# Mutating a minibinder against a Pasteurellaceae outer membrane efflux protein

Target, an outer membrane efflux protein from Pasteurellaceae: MKSSESAAKAAETRRMPSINLEGSASRHEREVYVGVSWDIYNQASKYEVEKSQYTKAAAEAKLREIQLDVTEKARTAELEMFRSQKLAKTTQRQIKLQRKVVDDTELQFDIATKSLLNLLDAYQELTSVQAEEVAARNDYRDAALLYLVSQAKVASWAGFSTLNLTEEKGK

Starting minibinder: MRPNRERVVVQLEQNKLQLALLKLLKRQVPGDPEARKEIEALMKEVEEDIELLEERIDRIDRVIRRVERAEAA

Structure prediction before any mutation:
């Protein structure tokens, strides 16, 4: 089925395989970009080749724009991951120190050497540093998510064109 | 203490959102076992942090009640 139907579709696709078809069929057409470039070059009609080359040039410019955008977002995400990881390690050390302050203040409160206000201040500082540490780890994961989305978007776009062409659309 | 409690509640909701997004992303990355393993590792971290944040809310609530008892006396 795929071979005989593919032969007829390949002939028509080779003549009119357009980047517009890829765009309208959505993200399933990732490998078609490379195939379209090759097929356009082999088409017999000068007029059809020239018309297809205008469409191909526009799609290539858009693809380069998307690739640059994805690369920039991935680089920004990597820098943020590094920054947030350093902050998390710093706040983890601060938490250890503040826990000792809380523990000491509790003992001193129990023997009436420190006031309730002293104890509340110690707990407020502990919870504040703990919240900063969680915020740093959340920032790391947000940046990691952005990085993974940017990589999955590129892989999905490129592999989508390849996979869906060979897989035949009706299935 | 109440402003800190509110901050932790927001962080809890943020982690729940992160978990939902990670689950969605995991479904959309077929055929890449390395990406899948990284997503699963992040999901485990988020699940552990959700439990941690719930425990911190409980501890903050205990401190608030302790202060309220001391002020009533």
């Amino acid at each position: 089925m795929k071979s005989s139907e593919s032969a007829a579709k390949a002939a028509e696709t080779r003549r009119m395989p357009s980047i517009n078809l890829e765009g309208s069929a959505s993200r399933h057409e990732r490998e078609v970009y490379v195939g379209v470039s090759w097929d356009i070059y082999n088409q017999a009609s000068k007029y059809e080749v020239e018309k297809s080359q205008y469409t191909k040039a526009a799609a290539e410019a858009k693809l380069r724009e998307i690739q640059l955008d994805v690369t920039e977002k991935a680089r920004t995400a990597e820098l943020e991951m590094f920054r947030s990881q350093k902050l998390a390690k710093t706040t983890q050390r601060q938490i250890k120190l503040q826990r000792k302050v809380v523990d000491d203040t509790e003992l001193q409160f129990d023997i009436a050497t420190k006031s309730l206000l002293n104890l509340l201040d110690a707990y407020q500082e502990l919870t504040s540093v703990q919240a900063e540490e969680v915020a740093a780890r959340n920032d790391y994961r947000d940046a990691a998510l952005l990085y993974l989305v940017s990589q999955a978007k590129v892989a999905s776009w490129a592999g989508f064109s390849t996979l869906n062409l060979t897989e035949e659309k009706g299935k | 203490m109440r402003p800190n409690r509110e901050r932790v509640v927001v962080q809890l909701e943020q982690n729940k959102l992160q978990l939902a997004l990670l689950k969605l992303l995991k479904r959309q990355v077929p055929g890449d076992p390395e990406a899948r393993k990284e997503i699963e590792a992040l999901m485990k971290e988020v699940e552990e942090d959700i439990e941690l944040l719930e425990e911190r809310i409980d501890r903050i609530d205990r401190v608030i009640r302790r202060v309220e008892r001391a002020e009533a006396a």

All structures and effects described here came from computational prediction, not measurement, and may not reflect real binding.

## Trial 1: L25F and A35I

For binding to the target, L25F with A35I was predicted to be beneficial. On binder helix 1, L25 had rested against the target's L148, whereas F25 also reached L145, V149 and A152. On helix 2, A35 had made no steady contact, but I35 met the target's L148, Q151 and A152. Both larger side chains probably helped cover this mostly nonpolar patch, though their contributions could not be separated. The pair was carried forward in the running best.

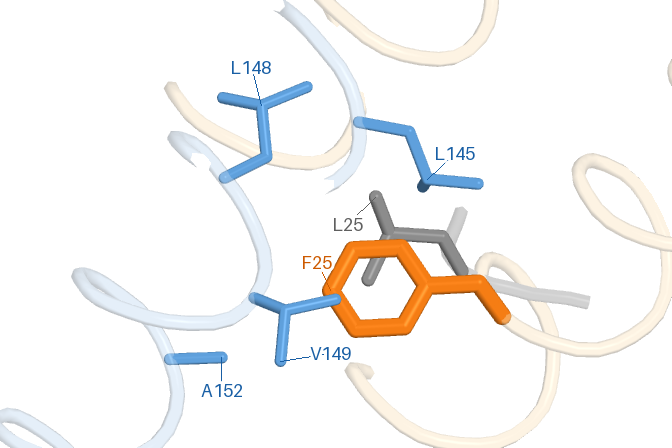
L25F beside target L145, L148, V149 and A152, with the old side chain gray, the new one orange and the target's residues blue. These views use one predicted model apiece and draw its polar contacts as dashes; only those that persist from model to model count as bonds in the text.

## Trial 2: E34R, V46T and V63F

Calculations indicated that E34R, V46T and V63F, all on helix 2, together favored complex formation. Binder position 34 made no steady contact before or after. T46 kept valine's contact with the target's R141 and added a hydrogen bond. V63 had touched only the target's Y123, while F63 also reached L119 and L120, a surface suited to an aromatic ring. Either gain could have mattered, and all three mutations joined the running best.

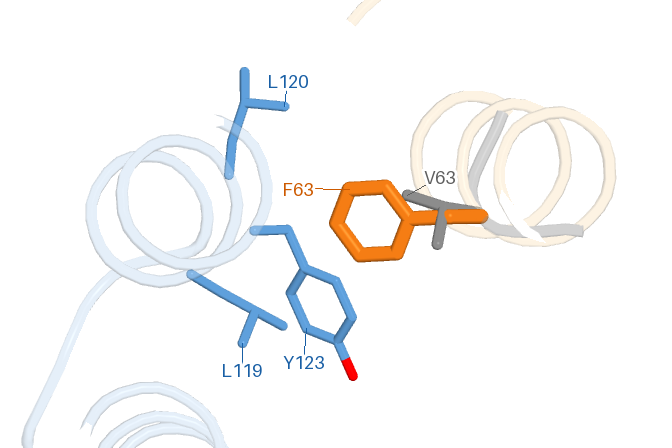
V63F with target L119, L120 and Y123.

## Trial 3: Q14N, L21H and L53F

The binder with Q14N, L21H and L53F was expected to bind less avidly than the running best. Position 14 still only grazed the target's N138, and the more polar H21 largely gave up leucine's contact with L145. F53 extended from the target's V134 to R137, but the binder moved and its Q11 lost hold of target A131. The ring may have been too bulky here. The mutations were dropped.

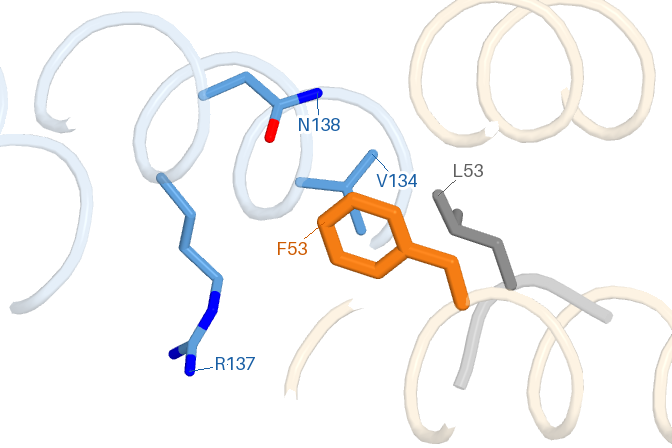
L53F with target V134, R137 and N138.

## Trial 4: L42M and F63M

Engineered into the running best, L42M and F63M loosened predicted binding and were not kept. M42 touched the target's R141 and A144 just as leucine had. M63 retained target L120 and Y123 but lost L119, and the binder's nearby I60 and V67 lost contact too. Replacing the broad ring with a flexible chain seemed the likelier cause.

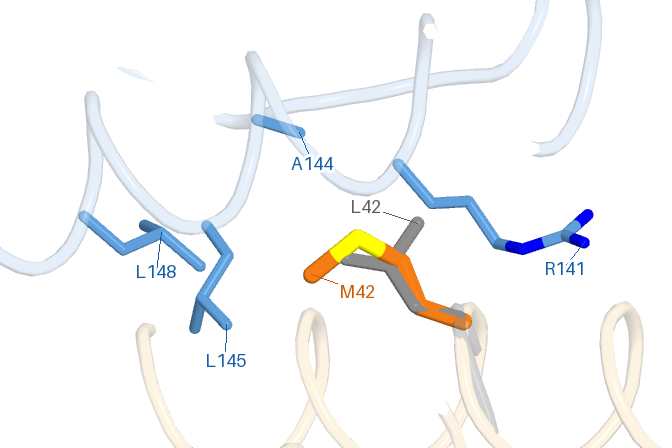
L42M with target R141, A144, L145 and L148, the old binder laid onto the new pose.

## Trial 5: N4W, Q11R and R56Q

With N4W, Q11R and R56Q, binding was predicted to be poorer. W4 spread over the target's L120, Y123, Q124 and T127 but gave up asparagine's hydrogen bond to the Q124 backbone. R11 lost glutamine's bond to the target's A131 backbone and lay against A135 instead. Q56 formed new hydrogen bonds but could not keep arginine's salt bridge to target E133. The added contacts apparently did not repay these losses, and the running best stood.

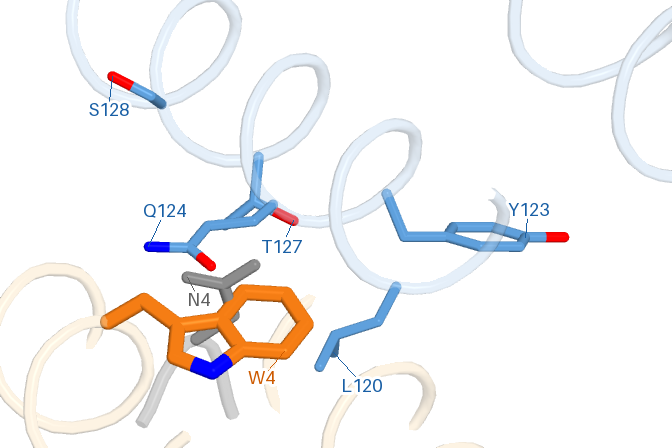
N4W with target L120, Y123, Q124, T127 and S128.

## Trial 6: Q18N and R56L

For Q18N with R56L, the computed verdict was weaker binding than the running best. The binder's Q18 had hydrogen-bonded to the target's N138, R141 and D142. Asparagine, one carbon shorter, lost R141 and the N138 backbone. L56 lay against target T127 and Q130, without arginine's bond to the Q130 backbone or its bridge to E133. Both mutations removed polar links, and neither was kept.

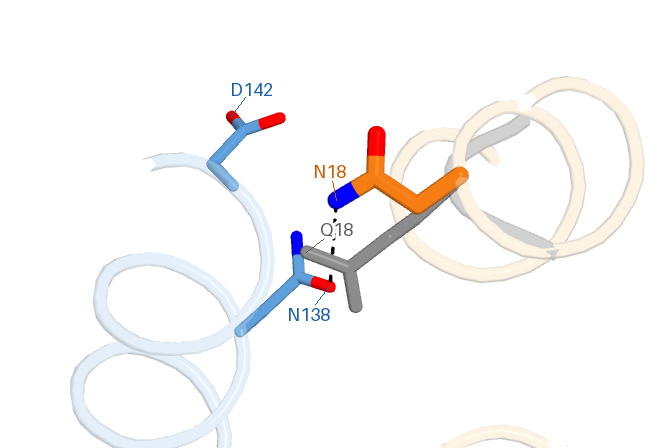
Q18N with target N138 and D142, the old binder laid onto the new pose.

## Trial 7: Q28K and E45D

For predicted binding, Q28K with E45D was essentially inconsequential. Binder position 28 had no steady target partner in either form, and position 45 only brushed the target's R141. Little was there to gain or lose, and the running best stayed unchanged.

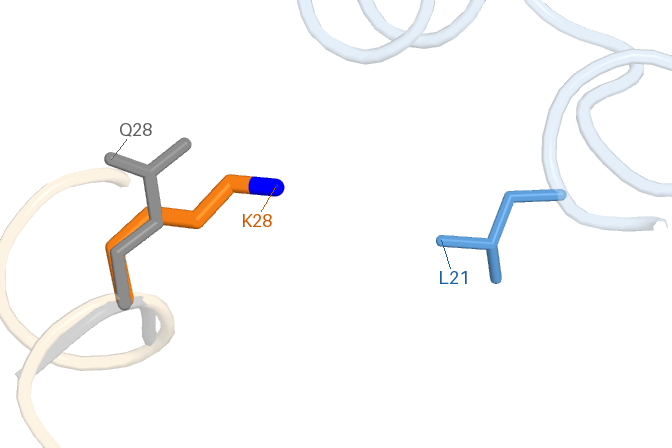
Q28K with the target's own L21.

## Trial 8: Q11M, D49W and F63W

Calculations indicated that Q11M, D49W and F63W strongly disfavored complex formation. M11 still touched the target's A131 and V134 but could not donate the hydrogen bond to the A131 backbone. W49 traded salt bridges with target R137 and R141 for packing against E133, V134 and R137. W63 added target L116 to phenylalanine's partners. The binder shifted, perhaps to accommodate the tryptophans, and all three mutations were discarded.

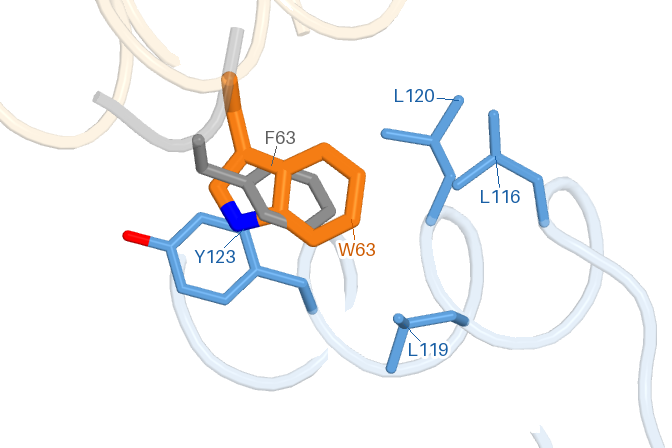
F63W with target L116, L119, L120 and Y123.

## Trial 9: R7E and L53F

The binder with R7E and L53F was expected to bind far less avidly than the running best. E7 touched the target's A131 as arginine had, so its contacts did not explain the decline. F53 again reached target R137, and the binder's Q11 again lost A131. This repetition suggested that the ring displaced the binder, although the charge reversal may also have contributed. Neither was kept.

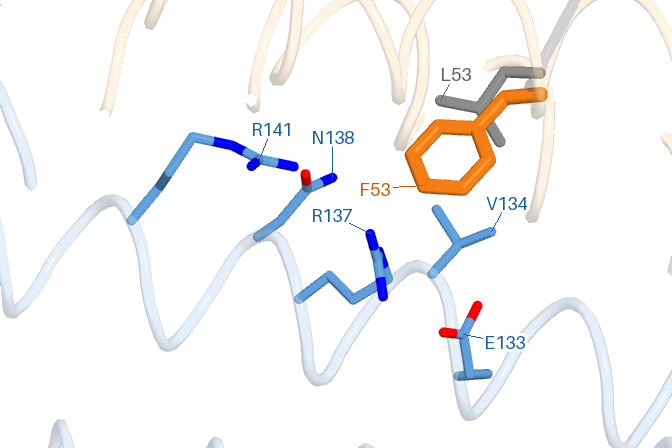
L53F with target E133, V134, R137, N138 and R141, the old binder laid onto the new pose.

## Trial 10: L21E, L42M and E71K

Introduced into the running best, L21E, L42M and E71K roughly preserved predicted binding and were not adopted. E21 lost the target's L145 and sat near the like-charged D142, surprisingly without an evident net cost. M42 kept target R141 and A144, and position 71 still only skimmed L116. The apparent tolerance of M42 strengthened the suspicion that F63M had caused the loss in trial 4.

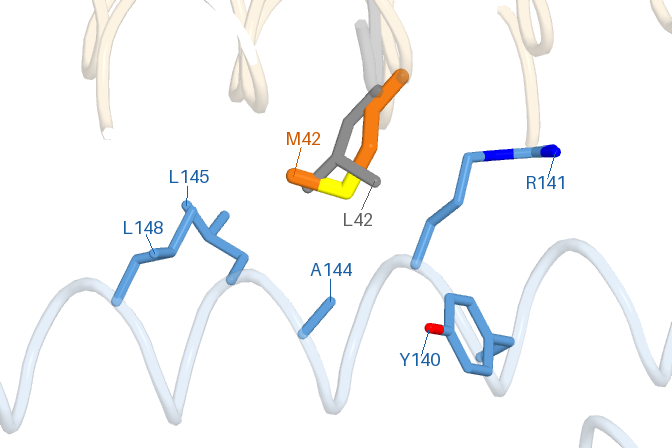
L42M with target Y140, R141, A144, L145 and L148.

## Trial 11: Q11N, F63M and R66E

With Q11N, F63M and R66E, modelled binding was poorer. N11 preserved the hydrogen bond to the target's A131 backbone but no longer nestled against that residue. M63 kept only target Y123, and E66 forfeited arginine's salt bridge with target E106. Any of these losses could have mattered, and the running best stood.

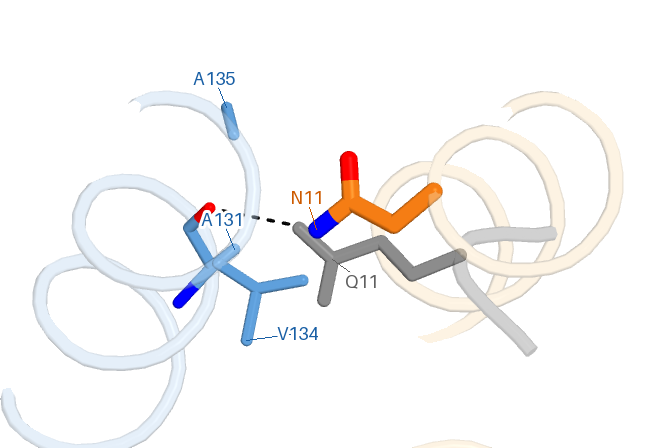
Q11N with target A131, V134 and A135.

## Trial 12: R34L, L42E and I60F

For R34L, L42E and I60F, the prediction was greatly weakened binding. The binder could not be placed reliably, so no new contacts could be read. Previously, its R34 had lacked a steady partner, L42 had lain against target R141 and A144, and I60 against T127. Burying a charge at 42 or crowding position 60 were plausible but unconfirmed causes. The set was dropped.

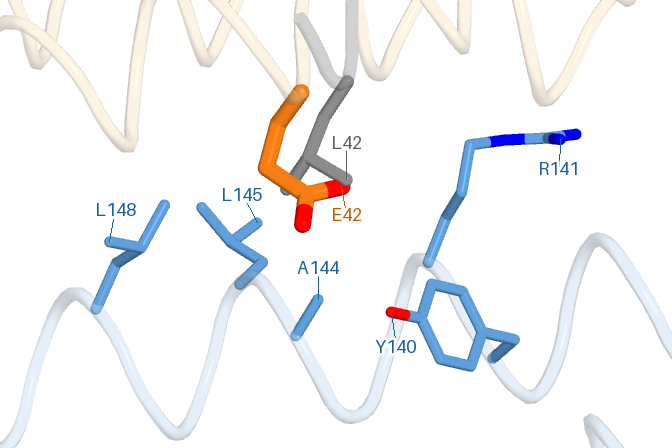
L42E with target Y140, R141, A144, L145 and L148.

## Trial 13: Q11Y and F25Y

For binding to the target, Q11Y with F25Y was predicted to be very harmful. Y11 covered the target's A131, V134 and A135 but lost the backbone hydrogen bond. Y25 kept target L145 and V149 while losing L148 and A152, possibly because its hydroxyl suited that nonpolar patch poorly. Neither was retained.

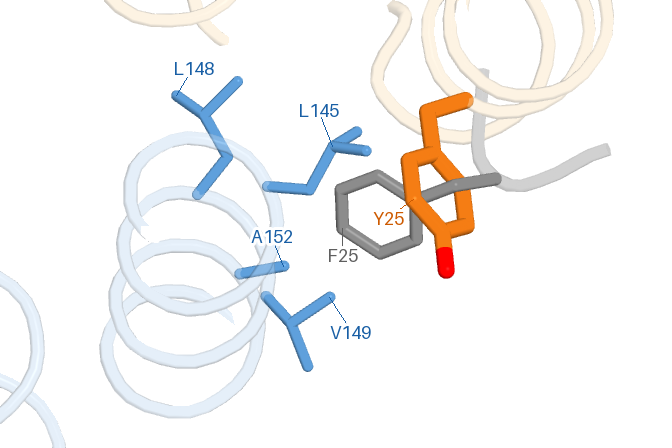
F25Y with target L145, L148, V149 and A152.

## Trial 14: Q18N and R34D

Calculations indicated that Q18N with R34D strongly disfavored complex formation. N18 again fell short of the target's R141, and the shifted binder lost its Q11 contacts with target A131. Position 34 still had no steady partner, so contacts did not reveal whether its charge reversal deepened the loss. Both were discarded.

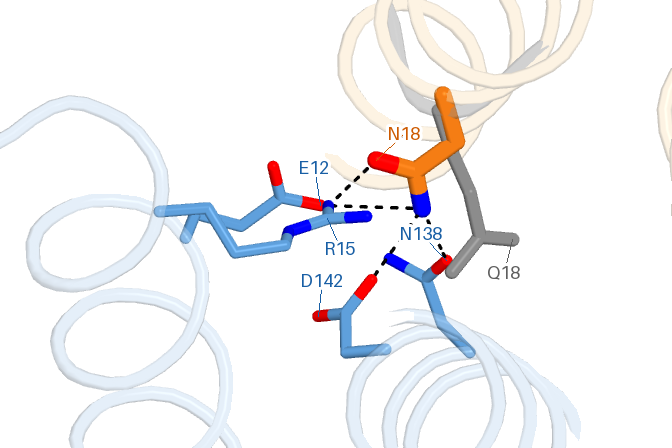
Q18N with target E12, R15, N138 and D142, the old binder laid onto the new pose.

## Trial 15: Q18A and R66K

The binder with Q18A and R66K was expected to bind less avidly than the running best. A18 touched the target's R141 but lost all of glutamine's hydrogen bonds, and the binder's T46 also let go of R141. K66 kept the bridge to target E106, added one to D110 and met F109. That made Q18A the likelier liability, and neither mutation was kept.

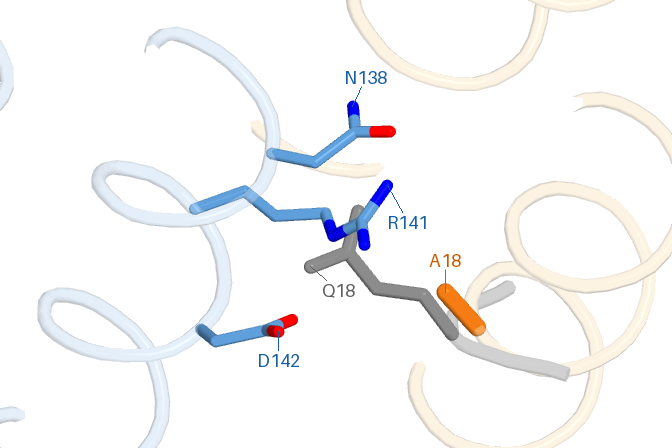
Q18A with target N138, R141 and D142.

## Trial 16: D49Y and R66Y

Built into the running best, D49Y and R66Y left predicted binding about the same and were not adopted. Y49 replaced salt bridges to the target's R137 and R141 with packing against E133, V134 and R137 and a hydrogen bond to E133. Y66 exchanged target E106 for F109, while the binder's E45 picked up a bridge to R137. The new contacts apparently offset the old.

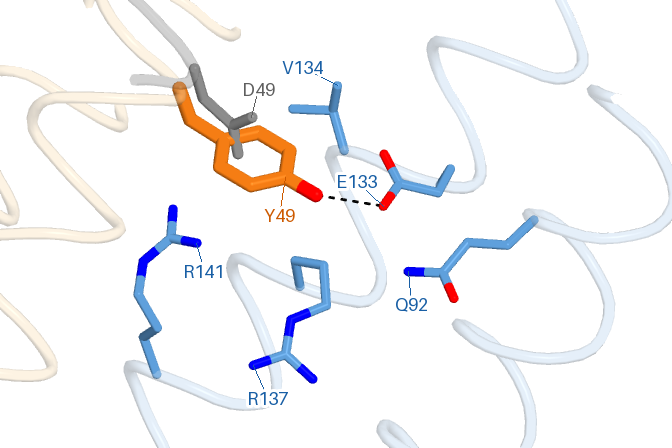
D49Y with target Q92, E133, V134, R137 and R141.

## The final design

The best design overall came from trial 2 and carried L25F, E34R, A35I, V46T and V63F. It had a confidently modelled interface and was predicted to bind far better than the starting binder.

Final sequence: MRPNRERVVVQLEQNKLQLALLKLFKRQVPGDPRIRKEIEALMKETEEDIELLEERIDRIDRFIRRVERAEAA

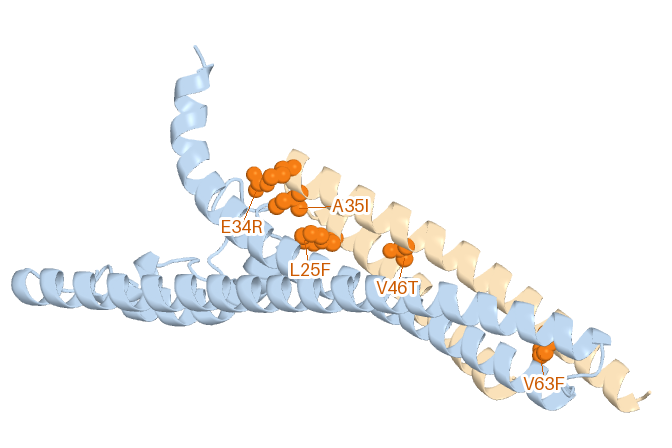
The final complex, with the target pale blue, the binder pale orange and the side chains that differ from the start as orange spheres.

## What this target wants from a binder

The predictions favored nonpolar coverage at both ends of the helical site: binder F25 and I35 against the target's L145 to A152 patch, and binder F63 against target L119, L120 and Y123. Between them, they favored long polar side chains, with binder Q11 bonding to the target's A131 backbone, Q18 reaching N138, R141 and D142, and R56 pairing with E133. The binder's T46 and D49 also engaged target R141, although the salt bridges at binder positions 49 and 66 appeared replaceable.

The predictions argued against shortening binder Q18, replacing Q11 or R56, putting phenylalanine at 53, or swapping F25 or F63 for the alternatives tried. Because mutations always came in groups, these preferences remained inferences. Extra bulk often added contacts without improving predicted binding, and seemed most useful where it covered nonpolar surface while leaving the central hydrogen bonds intact.